User: A proline sits at the start of an exposed loop, beside a helix, in a bacterial short chain dehydrogenase. What does a nanobody need to fit this site?

Target sequence: MSKAGEKVALITGGSSGIGLATAKKLSALGYTVVISGRDLAKLEEAKKEFPASALLPFLIPADVSEEQQVKQLVEETISKFGRIDLVFAAAGVSMRAPFEESKIDAIEQLMKVNFFGVLYLLHHVLPFLKKTKGSFVAMSSLTGKRGVPEYSIYGASKFAIQGLLDSVRMEVDRDGVHIGVISTGFIDTPLRQRILGGDGKVLDKNPVLPFRLWPLEKCMEVVMKVITKRQRDAIFPGFIRPLLGFDPINFGRMGDRYLKKRFGYQK

Starting nanobody: QLQLVESGGGLVQAGGSMRLSCAASGFSSGFPMGWHRQAPGKQRELVAKIGSRRDAYDDSVKGRFTISRDNTKNTVYLQMNSLKVEDTAVYYCAAVTLIDGEIKDYWGQGTQVTVSS

A model of the two together, with the target as the first chain:
């Protein structure tokens, strides 16, 4: 008989933002929580934010862009806890740049983190999720549902996550494994403070967004629903879903016109 | 609706033993729980906490105190051995869970433990 407190959650990108918020809420539900990220010092700081009466997370530093480190992350989690019931893939980097200004090495590195980091994690964890009939939930973006100016590379990485996970979902449904994808707009998190330019370096100043920043707390309502109700695909904010449904009617021309105006590409 | 009720406190001589109980009603089985204590004039401090499979202790009580749980009764226990005068405090049971997506802490009313020399 397994309860929430016997379940093991592995969270990449767990030192800040949506990943950390998810880890804390899972800890409050009684999960044994493993948080991962590249920077051990940031993981130690994140540990301080966990509820006083909950057990502290186990910390495993790993760079998700490196397949061997992801393999070792999964193996260490299994060695310590004997199971994995939930994986929340929230590691990622943001980039905003006109496509022509984006350097190839920066493009490749973004894809290694955002897409391959999810792919490596899924590949290594899937046999264990089959045993527990567990969940794999990944953070995507509205830019992975519809192209947006200056987010070409970032959006490509998020489209790729969506495509990968939609296909794998059909393959593993019979095994009882849940695959969830969460596509969000711009969320007020520390990730918004570290946007990369086309050269792969953190921008000196975050660009002015033509859209609202949404509160993390509201985003977390959607995230936790996907996890607890095993939803397959969620969009936040929710009112965007019908707009995405209607966008293809005129081959995206109305959506293009709107986005071009908002980003200053109107002509 | 959600309630934590401590019992088992009282007076004990140094070197003695005592067991505290915390009955939780309205909480799901296996949720995180813990014991905190507050000595006169001091801030409340963690003593021990327990998840479904693991426990953790403040360094001052390691080896002397043991936290355990009975999920069939939804009850958490604190076995206190080799008690010292400095263990004198009000002991509070605490629990954490999610309510409407928000992390919420719950506290019992406390039970007095007095250790005499």
């Amino acid at each position: 008989m397994s309860k929430a407190g016997e379940k093991v959650a592995l969270i990449t990108g767990g030192s800040s933002g949506i990943g950390l918020a998810t880890a804390k809420k899972l800890s409050a539900l009684g999960y044994t929580v493993v948080i991962s990220g590249r920077d051990l010092a940031k993981l130690e700081e994140a540990k301080k934010e966990f509820p006083a009466s909950a057990l502290l997370p186990f910390l495993i530093p790993a760079d998700v862009s490196e397949e061997q480190q992801v393999k070792q992350l999964v193996e260490e989690t299994i060695s310590k806890f004997g199971r994995i019931d939930l994986v929340f893939a929230a590691a990622g980097v943001s980039m905003r740049a006109p496509f022509e200004e984006s350097k190839i090495d920066a493009i490749e590195q973004l894809m290694k983190v955002n897409f391959f980091g999810v792919l490596y994690l899924l590949h290594h964890v899937l046999p264990f999720l089959k045993k527990t009939k567990g969940s794999f939930v990944a953070m995507s973006s509205l830019t992975g549902k519809r192209g947006v100016p200056e987010y070409s590379i970032y959006g490509a990485s998020k489209f790729a996550i969506q495509g990968l996970l939609d296909s794998v979902r059909m393959e593993v449904d019979r095994d009882g494994v849940h695959i969830g994808v969460i596509s969000t707009g711009f969320i007020d998190t520390p990730l918004r403070q570290r946007i990369l330019g086309g050269d792969g370096k953190v921008l000196d100043k975050n660009p002015v967004l033509p859209f609202r920043l949404w509160p993390l707390e509201k985003c977390m309502e959607v995230v936790m629903k996907v996890i607890t109700k095993r939803q397959r695909d969620a969009i936040f904010p929710g009112f965007i879903r019908p707009l995405l449904g209607f966008d293809p009617i005129n081959f995206g021309r109305m959506g293009d016109r709107y986005l071009k105006k908002r980003f200053g590409y109107q002509k | 609706q959600l309630q934590l009720v401590e019992s088992g406190g009282g007076l004990v001589q140094a070197g003695g033993s005592m067991r505290l109980s915390c009955a939780a009603s309205g909480f799901s089985s296996g949720f995180p729980m813990g014991w905190h204590r507050q000595a006169p004039g001091k801030q409340r401090e963690l003593v021990a906490k327990i998840g479904s499979r693991r426990d953790a202790y403040d360094d001052s009580v390691k080896g002397r105190f043991t936290i355990s749980r009975d999920n069939t009764k939804n009850t958490v226990y604190l076995q206190m051995n080799s008690l010292k005068v400095e263990d004198t405090a009000v002991y509070y049971c605490a629990a954490v869970t999610l309510i409407d997506g928000e992390i919420k802490d719950y506290w019992g009313q406390g039970t007095q433990v007095t250790v005499s020399s």

Expert: Everything said here about binding, structures and outcomes alike, is computed rather than measured. The proline is target P51. The binder's CDR3 covers it and the helix around target A28, while CDR2 lies against target E6 and L55. Numbering is sequential along each chain, not by an antibody scheme.

User: Binder D55 only grazes target L55, as binder T97 does target A28. What happens with D55I and T97V?

Expert: Predicted binding is greatly reduced, and the candidate has no reliable placement on the target. Such faint original contacts do not explain the loss.

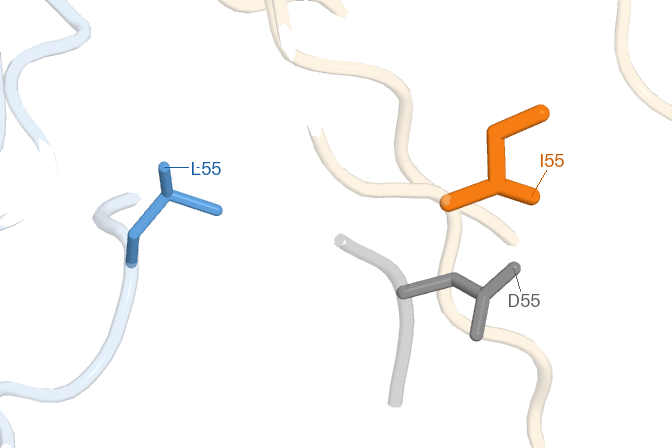
Binder D55I near target L55, with the old side chain gray, the new one orange and the target's residues blue. These views use one predicted model apiece and draw its polar contacts as dashes; some don't hold up in repeat predictions, and the text doesn't count them.

User: What about D55E and T97D at the same lightly touching positions?

Expert: This pair is computed to be strongly unfavorable, again with no dependable complex to interpret. The starting nanobody remains the parent, the design on which the next substitutions are made.

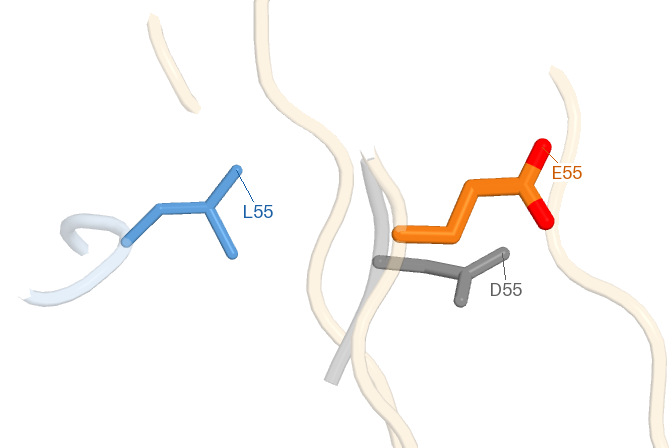
Binder D55E beside target L55.

User: Binder S52 rests against target G5 and E6, hydrogen bonding to the G5 backbone, and binder A56 skims target L55. How do S52R and A56Q fare?

Expert: Predicted binding is greatly improved, and this candidate becomes the parent. Binder R52 lies against target E6 and bonds to it through its own backbone. Binder Q56 reaches target L55 and L56, hydrogen bonding to the L56 backbone, a bond that binder R54 gives up. Binder H36 now meets target A52, and binder R53 no longer sits near the positive target R83. Longer reach and less repulsion may both help, though neither substitution is tested alone.

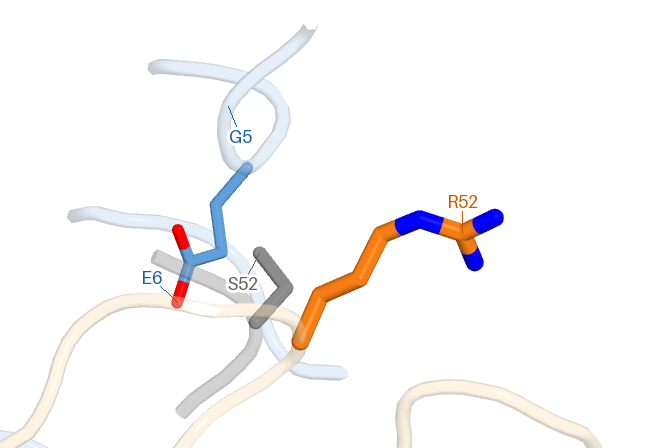
Binder S52R with target G5 and E6.

User: Next are G51A, V96A and T97L. Binder V96 nestles among target A28, P51, S53 and A54, while binder G51 brushes target E6 and L55, and T97 brushes A28.

Expert: The combination is computed to be unfavorable, so the parent stays. Binder A51 gains contact with target G30 and L55, and binder L97 remains marginal, but binder A96 keeps only target S53. Removing two methyl groups probably leaves the space between helix and loop underfilled.

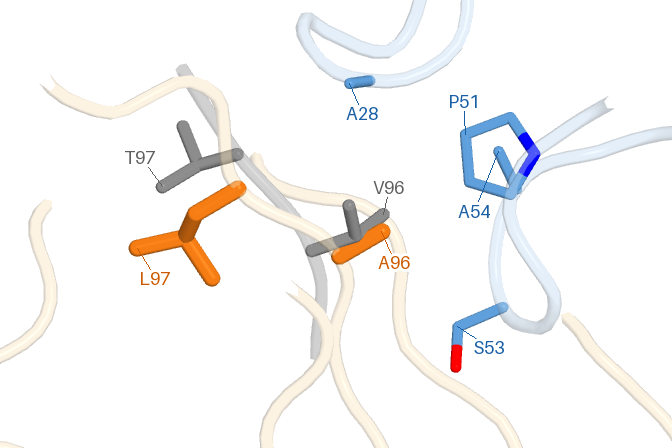
Binder V96A and T97L with target A28, P51, S53 and A54.

User: Suppose V96A comes with R52Y and R53S. Binder R52 and R53 both bond to target E6 through their backbones, and R53 also touches target A4 and bonds to its backbone.

Expert: Predicted binding is reduced. Binder Y52 leans on target G5 and E6, and the new serine bonds to E6, but binder A96 hardly reaches the valine's former partners. This fits a need for bulk at 96, although losing the arginines could also matter.

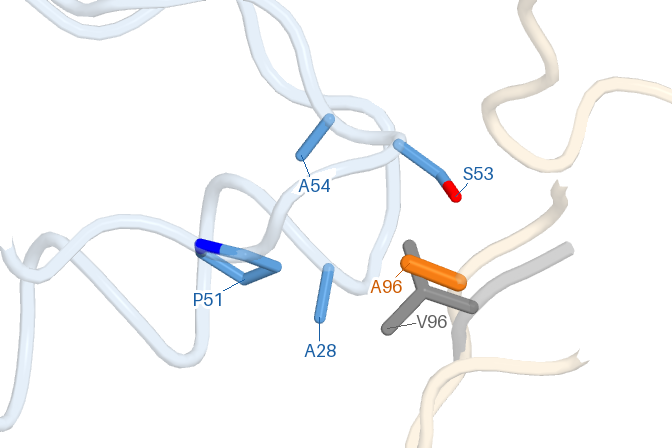
Binder V96A facing target A28, P51, S53 and A54.

User: Binder I103 lies across target K24, K25, A28 and P51. What if I103V joins D55A and T97A, at the two peripheral positions?

Expert: Predicted binding is essentially unchanged, and the parent is kept. Neither alanine holds a lasting contact, and binder V103 loses target A28. Binder D105 gains hydrogen bonds to target A52 and S53, while those from binder R53 to target E6 and binder Q56 to target L56 disappear, so gains and losses may cancel. Neither D55 nor T97 of the binder appears indispensable.

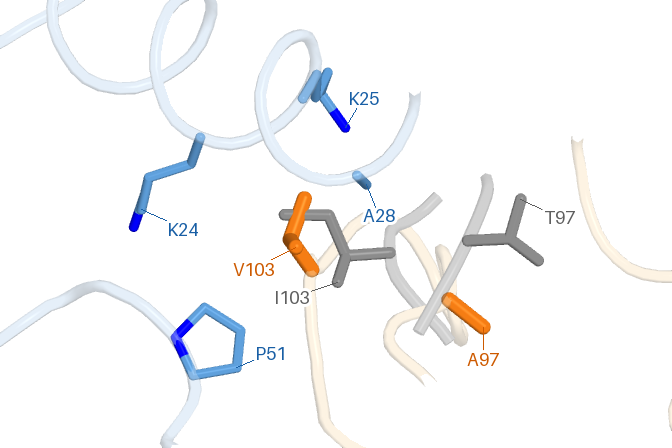
Binder I103V and T97A with target K24, K25, A28 and P51.

User: And I50T, T97D and G101A? The backbone of binder G101 bonds to target K25, whereas binder I50 and T97 only skim target L55 and A28.

Expert: These are computed to be highly unfavorable, leaving no trustworthy binding arrangement. Glycine may permit a CDR3 turn that alanine strains, but T97D, present in an earlier unfavorable candidate, or I50T could equally be responsible.

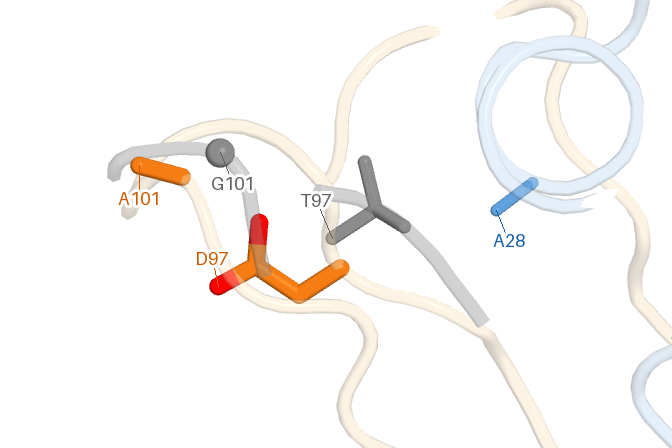
Binder G101A and T97D near target A28, with the candidate laid onto the parent's pose.

User: Binder G51 is just within reach of target E6 and L55, and binder T97 of target A28. What do the larger side chains of G51Y and T97R do?

Expert: Predicted binding is sharply reduced. Binder Y51 presses on target G30 and L55, and binder R97 adds little. Binder P32 loses target A28, and binder R52 loses its backbone bond to target E6, suggesting that the ring wedges its neighbors away.

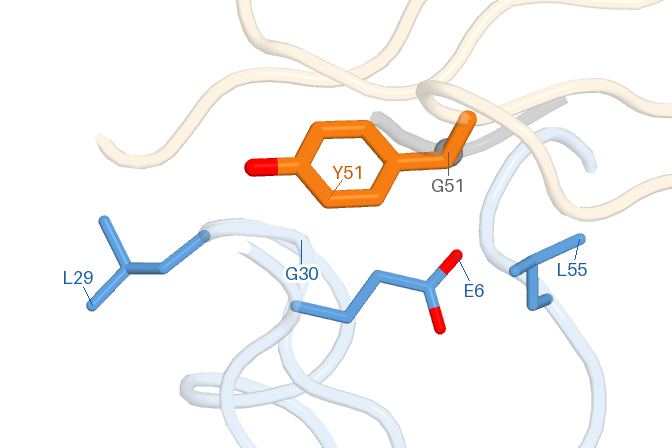
Binder G51Y among target E6, L29, G30 and L55.

User: Consider R52K, T97V and I103W. Binder R52 holds target E6, binder T97 grazes target A28, and binder I103 spans the target's helix and P51.

Expert: The set is computed to be very unfavorable, and no convincing complex emerges. Tryptophan may be too large for the space beside the helix, but there are no contacts to confirm that.

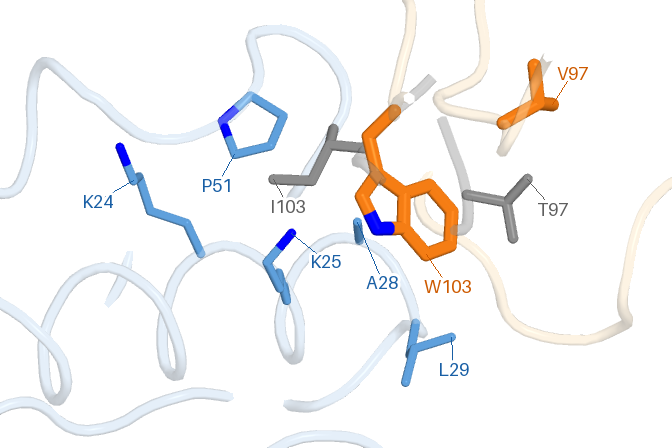
Binder I103W and T97V, overlaid on the parent's pose, with target K24, K25, A28, L29 and P51.

User: What about G30N, F31N and D105E? Binder G30 lightly touches the target's own G30, and binder F31 and D105 have no consistent partner.

Expert: Predicted binding is improved, making this the new parent. Binder E105 hydrogen bonds to the backbone and side chain of target S53, though binder V96 loses target A54. The asparagines make only glancing contact around target A28 to G30. A carboxylate anchoring the loop plausibly helps, but the CDR1 substitutions may contribute too.

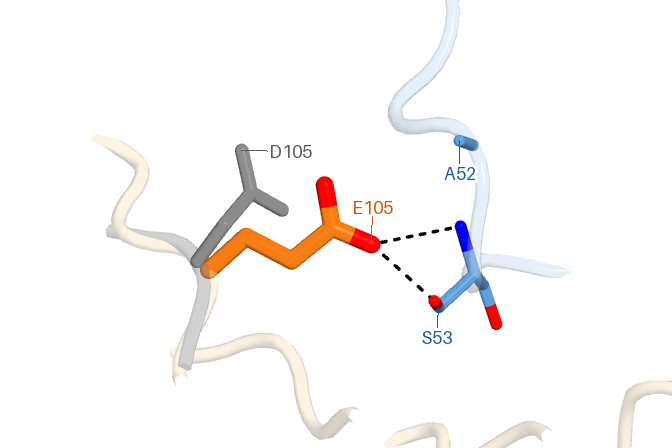
Binder D105E with target A52 and S53.

User: Binder I103 still covers target K24, K25, A28 and P51, and binder E105 bonds to target S53. How do I103A and E105D compare?

Expert: They are computed to be favorable, and both carry forward. Binder A103 keeps only target K24 and P51. The restored D105 sits against target S53, bonding to its hydroxyl and to the backbone of target A52 and S53. Binder N31 gains a bond to the target A28 backbone, and binder V96 regains target A54, while binder P32 loses target G30 and A54. A smaller residue at 103 may let CDR3 settle where aspartate can grip the loop.

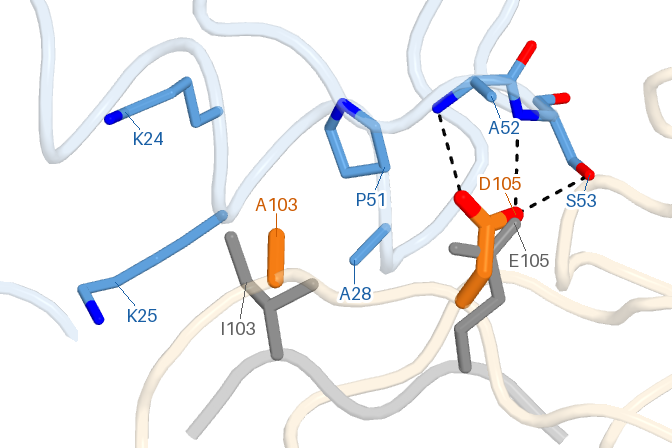
Binder I103A and E105D with target K24, K25, A28, P51, A52 and S53.

User: In this parent, binder R53 rests on target K3, and binder G51 still brushes target E6 and L55. What follows from G51Y with R53N?

Expert: Predicted binding is greatly reduced. Binder Y51 contacts target G30 and L55 and bonds to the G30 backbone, while binder N53 scarcely reaches target K3. Binder N31 and P32 lose their hold on target A28, and binder R52 loses its bond to target E6. Both tyrosine candidates disturb the same neighbors, which points to crowding.

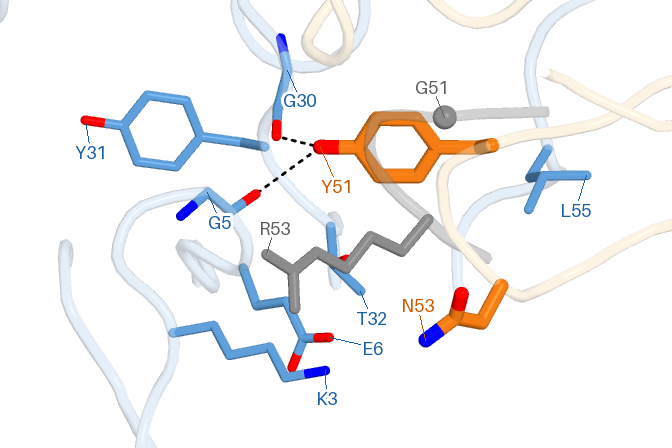
Binder G51Y and R53N with target K3, E6, G30, L55 and nearby residues.

User: Binder R54 forms a salt bridge with target E6, bonds to target T32 and lies on target L55. Binder A103 touches target K24 and P51. What about R54N and A103V?

Expert: The pair is computed to be strongly unfavorable. Binder N54 hydrogen bonds to target E6 and T32 but cannot pair charges. Binder V103 contacts target K25, A28 and P51, while binder D105 loses its bonds to target A52 and S53. Either the missing salt bridge or the loosened loop could account for this.

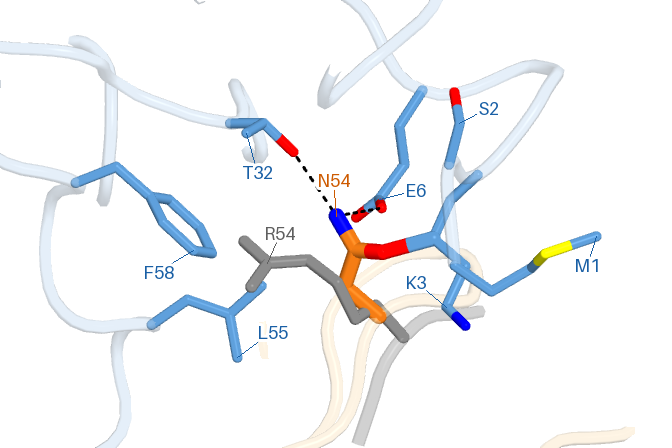
Binder R54N with target K3, E6, T32, L55 and nearby residues.

User: And R54L, Q56F and D105Y? These replace that same arginine, the glutamine against target L55 and the aspartate bonded to target A52 and S53.

Expert: Predicted binding is severely reduced, and the candidate cannot be placed with confidence. Removing charged anchors from both CDR2 and CDR3 probably costs more than hydrophobic bulk can repay.

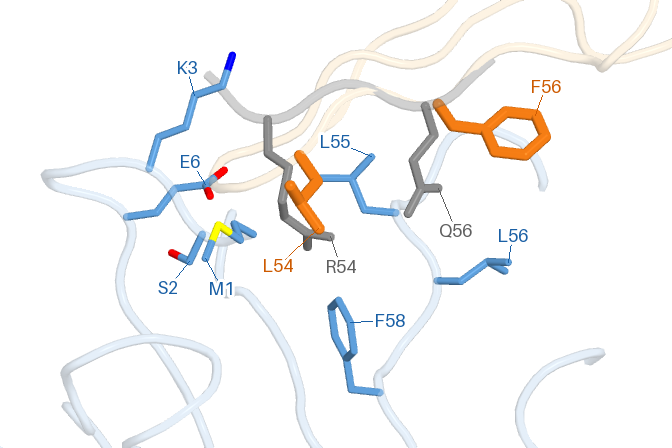
Binder R54L and Q56F, laid onto the parent's pose, with target residues including E6, L55, L56 and F58.

User: What if R54L is paired with A103V, changing the arginine on target E6, T32 and L55 and the alanine on target K24 and P51?

Expert: This is computed to be highly unfavorable. Binder L54 touches target T32 and L55 but offers no salt bridge or side-chain hydrogen bond. Binder V103 again meets target K25, A28 and P51, and binder H36 and D105 lose their bonds to target S53. Arginine's charge likely matters, though position 54 never changes alone.

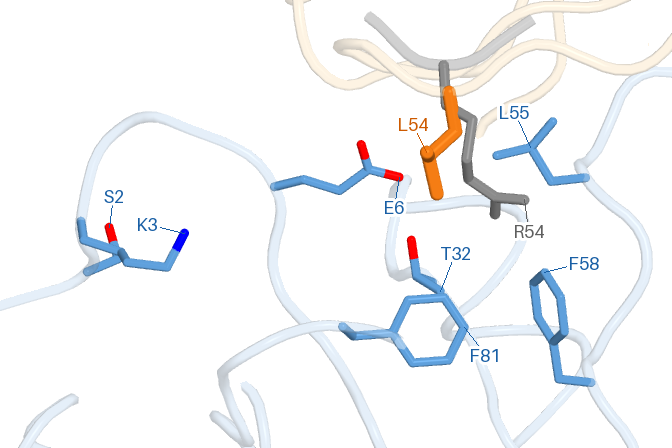
Binder R54L with target E6, T32, L55, F58 and surrounding residues.

User: Which candidate ranks highest overall?

Expert: The one carrying G30N, F31N, S52R, A56Q and I103A, with aspartate again at 105. Its predicted binding is greatly improved over the start, and its interface is modelled with confidence.

Its sequence: QLQLVESGGGLVQAGGSMRLSCAASGFSSNNPMGWHRQAPGKQRELVAKIGRRRDQYDDSVKGRFTISRDNTKNTVYLQMNSLKVEDTAVYYCAAVTLIDGEAKDYWGQGTQVTVSS

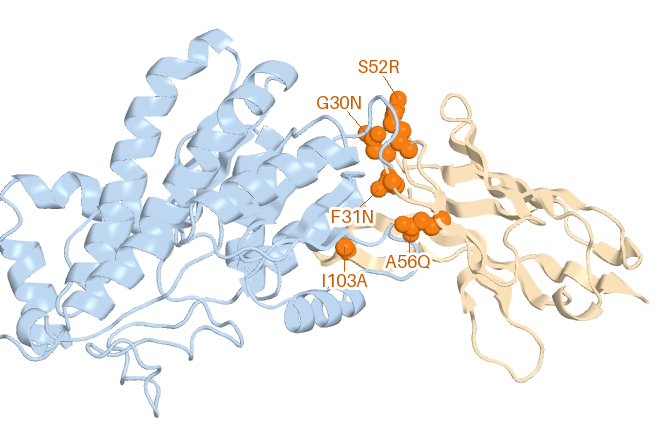
The whole final complex, with the target pale blue, the binder pale orange and side chains that differ from the start as orange spheres.

User: So what does this target want from a binder?

Expert: The predictions favor long polar side chains in CDR2: arginines at 52 and 54 around target E6, and glutamine at 56 against target L55. In CDR3 they favor valine at 96 between target A28 and P51, a small alanine at 103 and a carboxylate at 105 bonding to target S53. Exposed target backbone provides further anchors, at A28 for binder N31 and at A52 and A54 for binder K49. Binder H36 and L98 also line the interface, though like K49 they are never varied.

The predictions disfavor candidates with tyrosine at binder 51, alanine at 96 or no arginine at 54, and alanine is the only replacement at 55 or 97 seen without a loss. Because the substitutions come in groups, each single-position preference remains an inference.